Q: A tyrosine on a helix of the target, a bacterial YlxR domain-containing protein, faces this antibody Fv. How should I read mutations to the antibody?

Target: MAEVTNKSRPRHVPQRTCVACRRTTVKRDLVRIVRTPEGTVEIDASGKKSGRGAYLCRAQQCWQSALKKERLDYALKTKLTPAEKEALLQYAHSLPAQSEEG

Starting Fv: VH: QVQLVQSGAEVKKPGSSVKVSCKASGGDFRYSDIGWVRQAPGQGLEWVGSVITYDDSTNYARKFQGRVTITADKSSNIAYMELTSLRFEDTAVYYCARGLGPDGLGAVDSDDGDEYVWGQGTTVTVSS VL: QSALTQPPSASGSPGQSVTISCTGTYNDVGRFNDVSWYQQHAGKVPKLMIFEVSKRLSGVPDRFSGSKSGNTASLTVSGLQAEDEADYYCSSLDIFKLTWVFGGGTKLTVL

A model of the two together, with the target as the first chain:
Amino acid sequence: MAEVTNKSRPRHVPQRTCVACRRTTVKRDLVRIVRTPEGTVEIDASGKKSGRGAYLCRAQQCWQSALKKERLDYALKTKLTPAEKEALLQYAHSLPAQSEEG
Amino acid sequence: QVQLVQSGAEVKKPGSSVKVSCKASGGDFRYSDIGWVRQAPGQGLEWVGSVITYDDSTNYARKFQGRVTITADKSSNIAYMELTSLRFEDTAVYYCARGLGPDGLGAVDSDDGDEYVWGQGTTVTVSS
Amino acid sequence: QSALTQPPSASGSPGQSVTISCTGTYNDVGRFNDVSWYQQHAGKVPKLMIFEVSKRLSGVPDRFSGSKSGNTASLTVSGLQAEDEADYYCSSLDIFKLTWVFGGGTKLTVL
Repeated sequence: MAEVTNKSRPRHVPQRTCVACRRTTVKRDLVRIVRTPEGTVEIDASGKKSGRGAYLCRAQQCWQSALKKERLDYALKTKLTPAEKEALLQYAHSLPAQSEEG
Repeated sequence: QVQLVQSGAEVKKPGSSVKVSCKASGGDFRYSDIGWVRQAPGQGLEWVGSVITYDDSTNYARKFQGRVTITADKSSNIAYMELTSLRFEDTAVYYCARGLGPDGLGAVDSDDGDEYVWGQGTTVTVSS
Repeated sequence: QSALTQPPSASGSPGQSVTISCTGTYNDVGRFNDVSWYQQHAGKVPKLMIFEVSKRLSGVPDRFSGSKSGNTASLTVSGLQAEDEADYYCSSLDIFKLTWVFGGGTKLTVL
């Protein structure tokens, strides 16, 4: 019995938008940064940490822009500490200079 | 906790103006958005507009464009909504609220709704 | 356009379930998880019940649940109680207009 796999009814998959460039895609294609309940800001590699999350492309340009213009501060509703900014910039150096899709 | 406390009731004549205040306490007012919603007697909720306190940018519903000005004073943590050229149909309860601006435009998520806070409402009556 | 459509009324008997729909467009309800649901008892301030489509605010009974499919969000109230009689409003962000939109409201009557 053949099973048709593209099936019955498409479901909307919730999307996320990059804080810096506004590219919209599924959240696994973005990096989540979280303000934890304790008030610290850190990268959430699992995507499961409690708190308020914001999303950035896997592209250095987006991270530099978000940190320079306080876009991440606004999205997380908190002022990032210098140590937090440094940690985020250090992570960003491991990413491509810009997103391949835009 | 964040609280929003609004100014008291106003009775105004047609053609005049009203300015409602919304004082925020708790939280960080610098990185906020303050939205305004009204409800006429027996009617539903209607979004009026908002201000982002960080850069003072505003968005207004088309219906109110040209008659409404929404501002924020970061030194006092007070947002204001001024509505001019009042008409009888502007009689309503006016609410300020957080969470009704362009908050992240789909770029954020949260575990709770602490940032979704409403003021107690300000009744504006337009009457001759 | 971006107006959110709700049925003007809904009803059910105690213990039943009622679902209230909120239909918008891709650019508001469909695209993002910014749908909220408010409960308003007569003469009271609207109370946020559900945010981000399906997340209950603390203190909201779990018989209130939210979901969406396509461009339609839904609020389901199971195990109806007399106190659930109220007006219910959905809201969402319209990304192109940078405005919030509300549904027209649904008056829920508990028979």

A: As informed guesses: every structure and effect on binding here is predicted, not measured. H: and L: mark the antibody's heavy and light chains, and target residues have no prefix, so that tyrosine is Y74. Numbering is sequential along each chain.

Q: The first step is L:N33D, in CDR-L1, where the asparagine rests against P14. Does it strengthen binding?

A: Yes, predicted binding strengthens, and this becomes the running best. The aspartate trades the P14 contact for a salt bridge with R16, so a negative charge probably suits this basic spot.

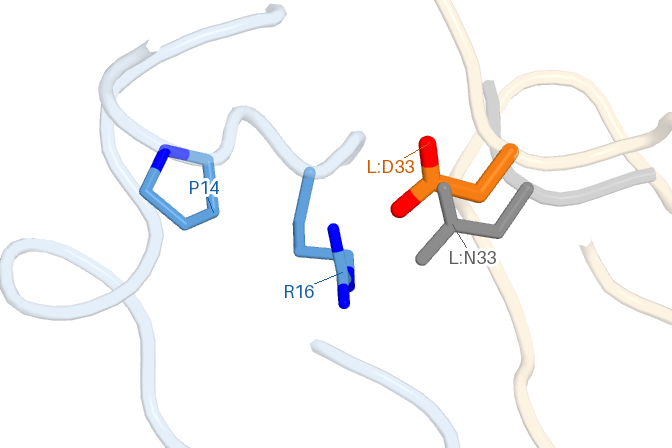
L:N33D near P14 and R16, with the old side chain gray, the new one orange and target residues blue. In every panel, a dashed line is a polar contact in that particular model; the description keeps to bonds found in a majority of the models.

Q: Consider H:L105F, in CDR-H3, where the leucine's backbone hydrogen-bonds to T17. Does it raise, lower or preserve binding?

A: It roughly preserves predicted binding, and the leucine stays. The phenylalanine finds no lasting contact, suggesting that a ring has little to offer here.

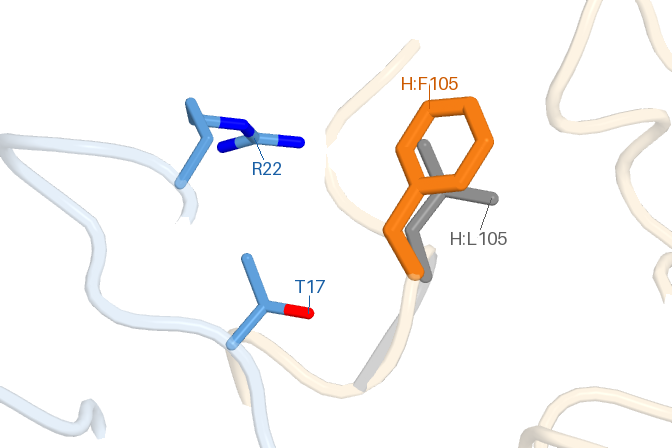
H:L105F with T17 and R22.

Q: In CDR-H2, H:Y54 lies against E70 and hydrogen-bonds to it. In CDR-H3, H:G104 grazes R22 and H:G113 has no stable partner. Suppose I claim that H:Y54F+H:G104L+H:G113E beats the running best. Do you agree?

A: I agree: it is predicted to bind better, and all three carry forward. H:F54 gives up the hydrogen bond but touches E70 and Y74, H:L104 settles against Y74 and A75, and H:E113 still has no partner. H:S110 also meets R52. More nonpolar cover around Y74 is a plausible reason, though no mutation can be credited alone.

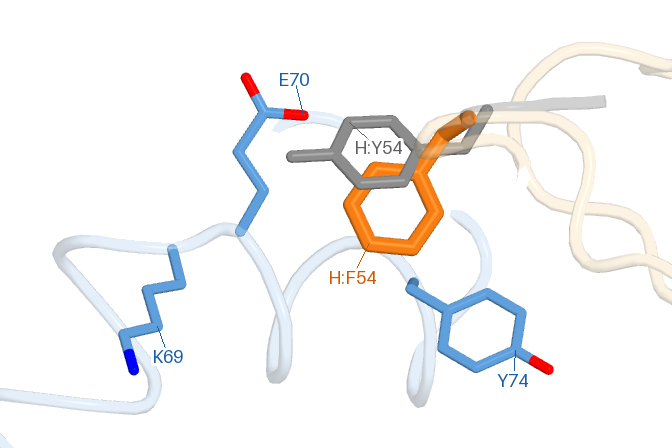
H:Y54F with K69, E70 and Y74.

Q: H:Y31, in CDR-H1, hydrogen-bonds to E70, lies against D73, Y74, K77 and T78, and has a backbone hydrogen bond to K77. H:L105 now only brushes T17. Does H:Y31L+H:L105T sacrifice binding strength?

A: Yes, predicted strength falls, so both are dropped. H:L31 keeps much of the packing but cannot hydrogen-bond to E70. H:T105 gains a backbone bond to R22 and H:F54 reaches R71, while L:R31 leaves T24. Losing the tyrosine may be the cost, but this pair cannot settle that.

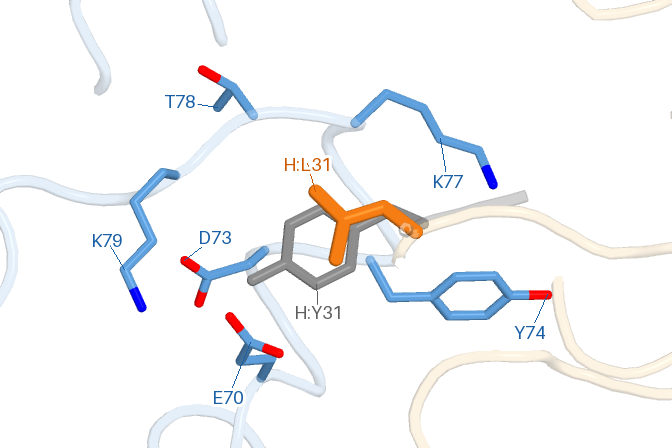
H:Y31L with E70, D73, Y74, K77, T78 and K79.

Q: In CDR-H3, H:D109 forms a salt bridge with R32, hydrogen-bonds to Y55 and the G53 backbone, and leans on Y55. H:E115 skims R52 and K77. Would H:D109E+H:E115K hold the target more firmly?

A: No, far less firmly in the prediction, and the pair is discarded. The variant cannot be placed reliably, so its contacts are unknown. The longer glutamate may overshoot closely spaced partners, and the lysine may be repelled by R52 and K77.

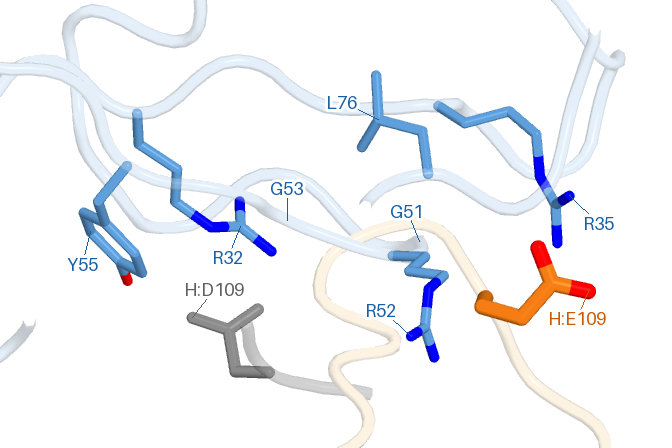
H:D109E, overlaid on the earlier design's pose, with R32, G53, Y55 and nearby target residues.

Q: What about H:Y31L alone, replacing the tyrosine that bonds to E70 and lies along D73, Y74, K77 and T78? Does that strengthen binding?

A: No, computed binding gets weaker, and the tyrosine stays. Leucine keeps Y74, K77 and T78 but loses E70 and D73. A new backbone bond from H:D111 to G51 and a contact between L:K68 and the target's H12 do not compensate. The ring's reach and its hydroxyl probably matter, which could also explain the earlier result with H:L105T.

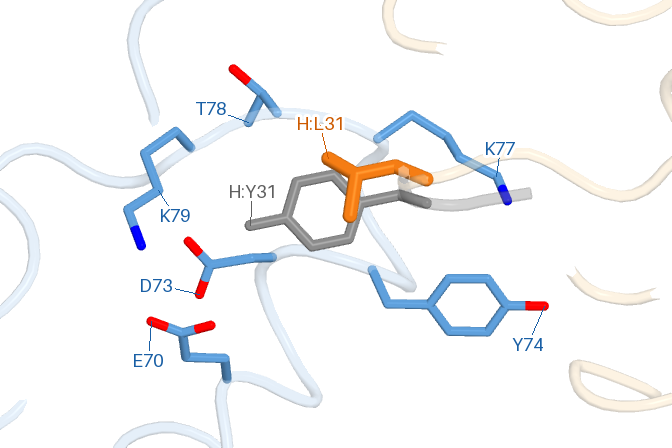
H:Y31L alone, with E70, D73, Y74, K77, T78 and K79.

Q: Consider H:D103N+L:L98F. The CDR-H3 aspartate forms salt bridges with R22 and R71, while the CDR-L3 leucine just reaches R22. Does binding rise, fall or hold?

A: It is predicted to fall, and neither is kept. H:N103 has a backbone bond to R22 and both touches and hydrogen-bonds to Y74, but the salt bridges vanish. L:F98 remains marginal, H:Y31 loses T78 and L:R31 loses T24. Removing a charge between arginines is the likelier cause, though it is not isolated.

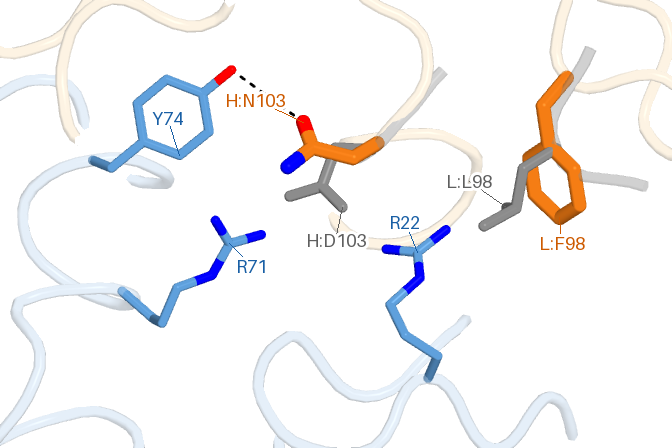
H:D103N+L:L98F with R22, R71 and Y74.

Q: L:L57, in CDR-L2, has no consistent contact with the target. Would you agree or disagree that L:L57P makes a better binder?

A: Agree; modelled binding improves, and it joins the running best. The proline makes no lasting contact either. Elsewhere, H:D103 now touches and hydrogen-bonds to Y74, H:D111 pairs backbones with G51, and L:R31 leaves T24. The effect may be indirect, since local contacts do not explain it.

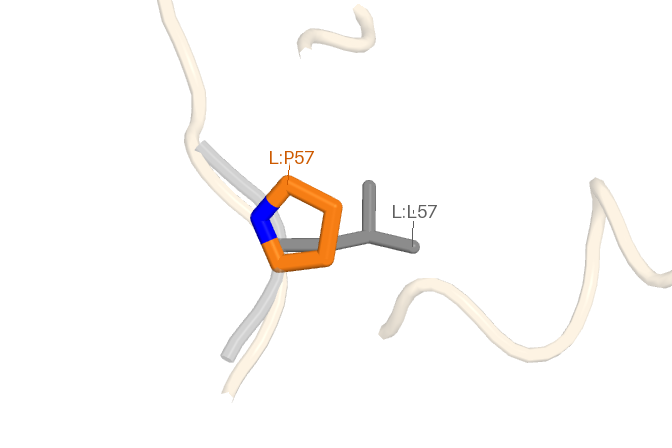
L:L57P, with the old binder overlaid on the new pose and no target residue near enough to draw.

Q: In CDR-H2, H:I52 touches Y74, and H:F54 touches E70 and Y74. Does H:I52L+H:F54S sacrifice strength?

A: Yes, a great deal of predicted strength, so it is set aside. Both new residues still meet Y74, but the serine misses E70. H:Y31 loses its hydrogen bonds to E70 and K77, and H:D33 its bond to Y74. K77 gains a salt bridge with H:E115 but also sits near the positive H:R98. Shrinking and reshaping this nonpolar patch probably unsettles its neighbours.

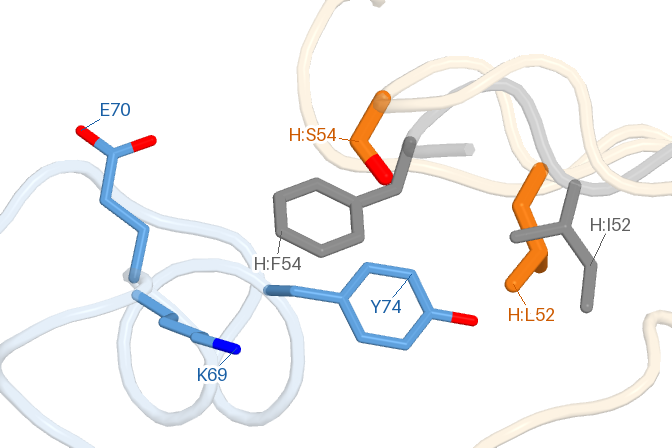
H:I52L+H:F54S with K69, E70 and Y74.

Q: H:G106, in CDR-H3, bonds backbone to backbone with T17. Would H:G106D give a firmer hold?

A: No, the predicted hold is much weaker, and glycine stays. The aspartate keeps the T17 bond and touches R16 without forming a salt bridge. H:D33 loses Y74, and H:D103 its backbone bond to R22. The loop may need glycine's small size or flexibility to seat properly.

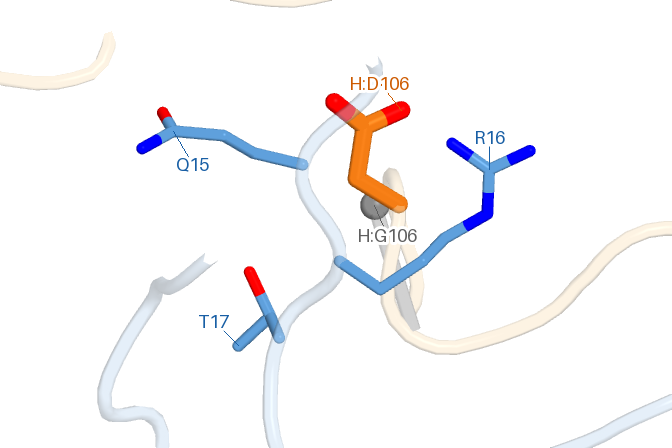
H:G106D with Q15, R16 and T17.

Q: H:S110, in CDR-H3, rests on R52, and L:D28, in CDR-L1, has no regular target partner. Does H:S110T+L:D28N strengthen binding?

A: Yes, it is expected to, and both enter the running best. The threonine still rests on R52 and the asparagine remains unengaged, so the contacts explain neither the gain nor which mutation supplies it.

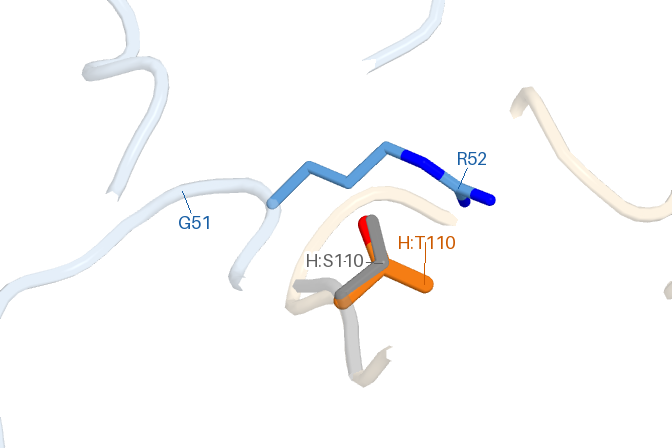
H:S110T with G51 and R52.

Q: Consider H:R30F, in CDR-H1, where the arginine now only grazes K79. Does it raise, lower or preserve binding?

A: It lowers predicted binding sharply and is dropped. The phenylalanine hardly reaches E70, while H:D103 loses Y74 and its backbone bond to R71. Such slight contacts at the mutated position do not explain so large a loss; the arginine may support the loops indirectly.

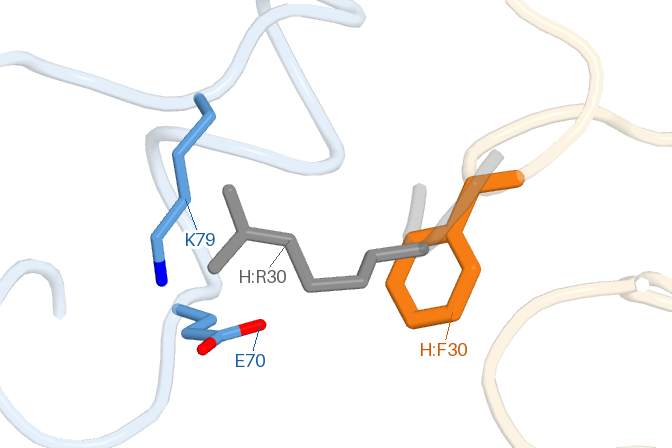
H:R30F with E70 and K79.

Q: H:A107, in CDR-H3, nestles against T17 and V19 and pairs backbones with Y55. The claim is that H:A107I binds better. Agree or disagree?

A: Disagree; it is predicted to bind far worse, so alanine stays. Isoleucine still touches T17 and V19, but the Y55 bond goes. So do H:Y31's bond to E70, H:D33's packing against Y74 and H:D103's backbone bond to R22, while H:R98 nears the like-charged K77. The branched side chain probably wedges the loop away from the strand.

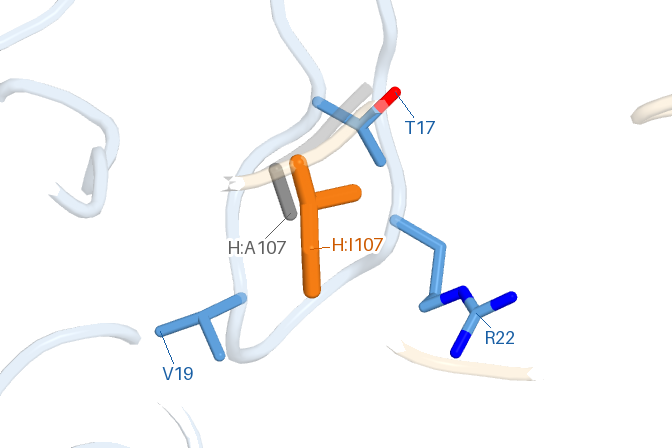
H:A107I with T17, V19 and R22.

Q: H:I52 and H:L104 both lie against Y74, and the leucine also meets A75. Does H:I52Y+H:L104Y cost binding strength?

A: Yes, the computed loss is large, and neither is retained. No trustworthy arrangement of the complex emerges. The bulky rings may crowd Y74, though either alone could be responsible.

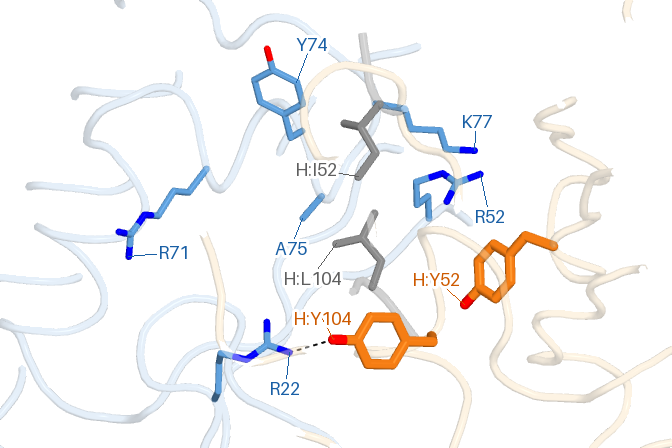
H:I52Y+H:L104Y with Y74, A75 and surrounding target residues.

Q: H:D109 still ties together R32, G53 and Y55. Would the antibody grip more firmly with H:D109Y?

A: No, the modelled grip is far weaker, and aspartate stays. The binding geometry is too uncertain to give contacts. Tyrosine removes the charge and adds bulk. Glutamate also fares badly, albeit in a pair, so this site probably needs both a negative charge and a short side chain.

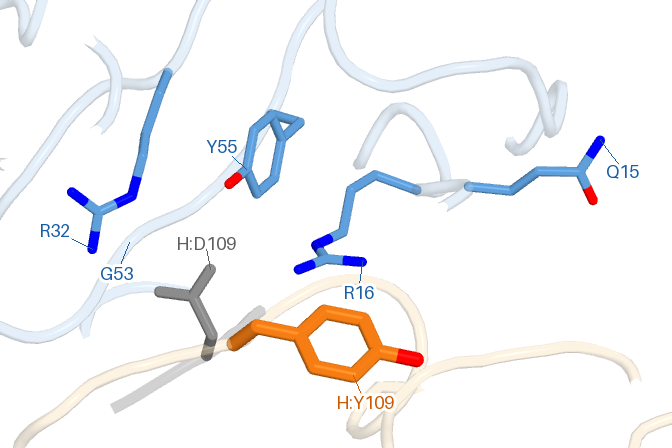
H:D109Y with Q15, R16, R32, G53 and Y55.

Q: H:R30 brushes K79, H:Y31 bonds to E70 and lies along the Y74 region, and H:D109 holds R32, G53 and Y55. Does H:R30S+H:Y31H+H:D109Y strengthen binding?

A: No, predicted binding is much weaker, and the running best stands. Again there is no dependable placement. H:D109Y alone could account for that, so little can be inferred about the other two.

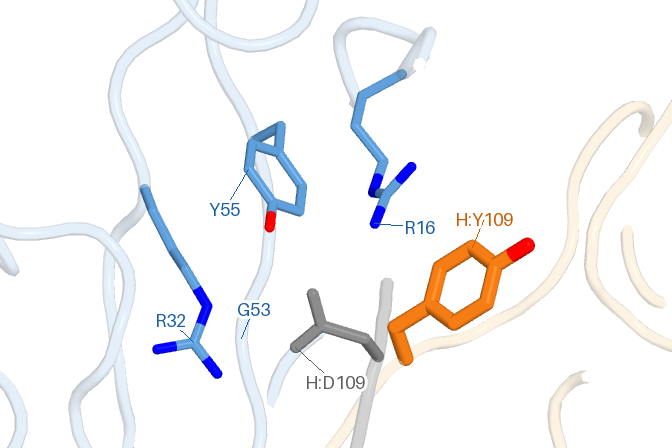
H:D109Y, with the variant overlaid on the earlier design's pose, beside R16, R32, G53 and Y55.

Q: Which design is best overall?

A: The one carrying H:Y54F+H:G104L+H:S110T+H:G113E+L:D28N+L:N33D+L:L57P. It is predicted to bind far better than the start, with a confidently modelled interface.

Its sequence: VH: QVQLVQSGAEVKKPGSSVKVSCKASGGDFRYSDIGWVRQAPGQGLEWVGSVITFDDSTNYARKFQGRVTITADKSSNIAYMELTSLRFEDTAVYYCARGLGPDLLGAVDTDDEDEYVWGQGTTVTVSS VL: QSALTQPPSASGSPGQSVTISCTGTYNNVGRFDDVSWYQQHAGKVPKLMIFEVSKRPSGVPDRFSGSKSGNTASLTVSGLQAEDEADYYCSSLDIFKLTWVFGGGTKLTVL

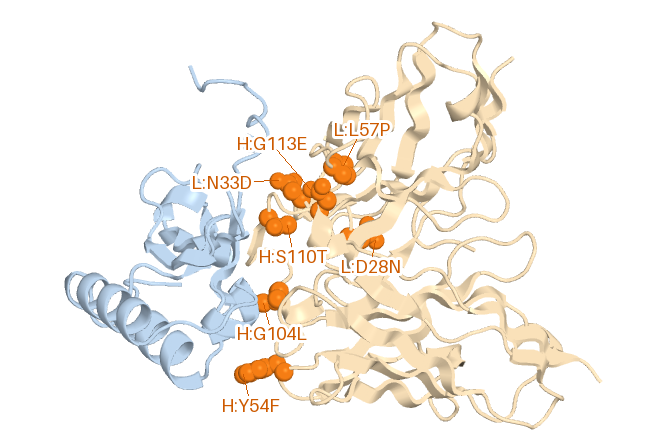
The whole final complex, with the target pale blue, the binder pale orange and side chains that differ from the start as orange spheres.

Q: What does this target want from a binder?

A: The predictions favor a CDR-H3 whose backbone pairs with T17, Y55, G53 and G51, with small residues at H:G106 and H:A107. They favor acids facing the target's arginines: above all the short H:D109 at R32, probably H:D103 at R71, and L:D33, which pairs with R16 when introduced, though that bridge is absent from the final model.

Around Y74, they favor an aromatic H:Y31 that can hydrogen-bond to E70, alongside the nonpolar set H:I52, H:F54 and H:L104. They also favor keeping H:R30 and L:P57, despite little or no direct contact. What they suggest avoiding is bulk where CDR-H3 meets the strands, neutralizing the acids that face arginines, and markedly shrinking or enlarging the patch around Y74.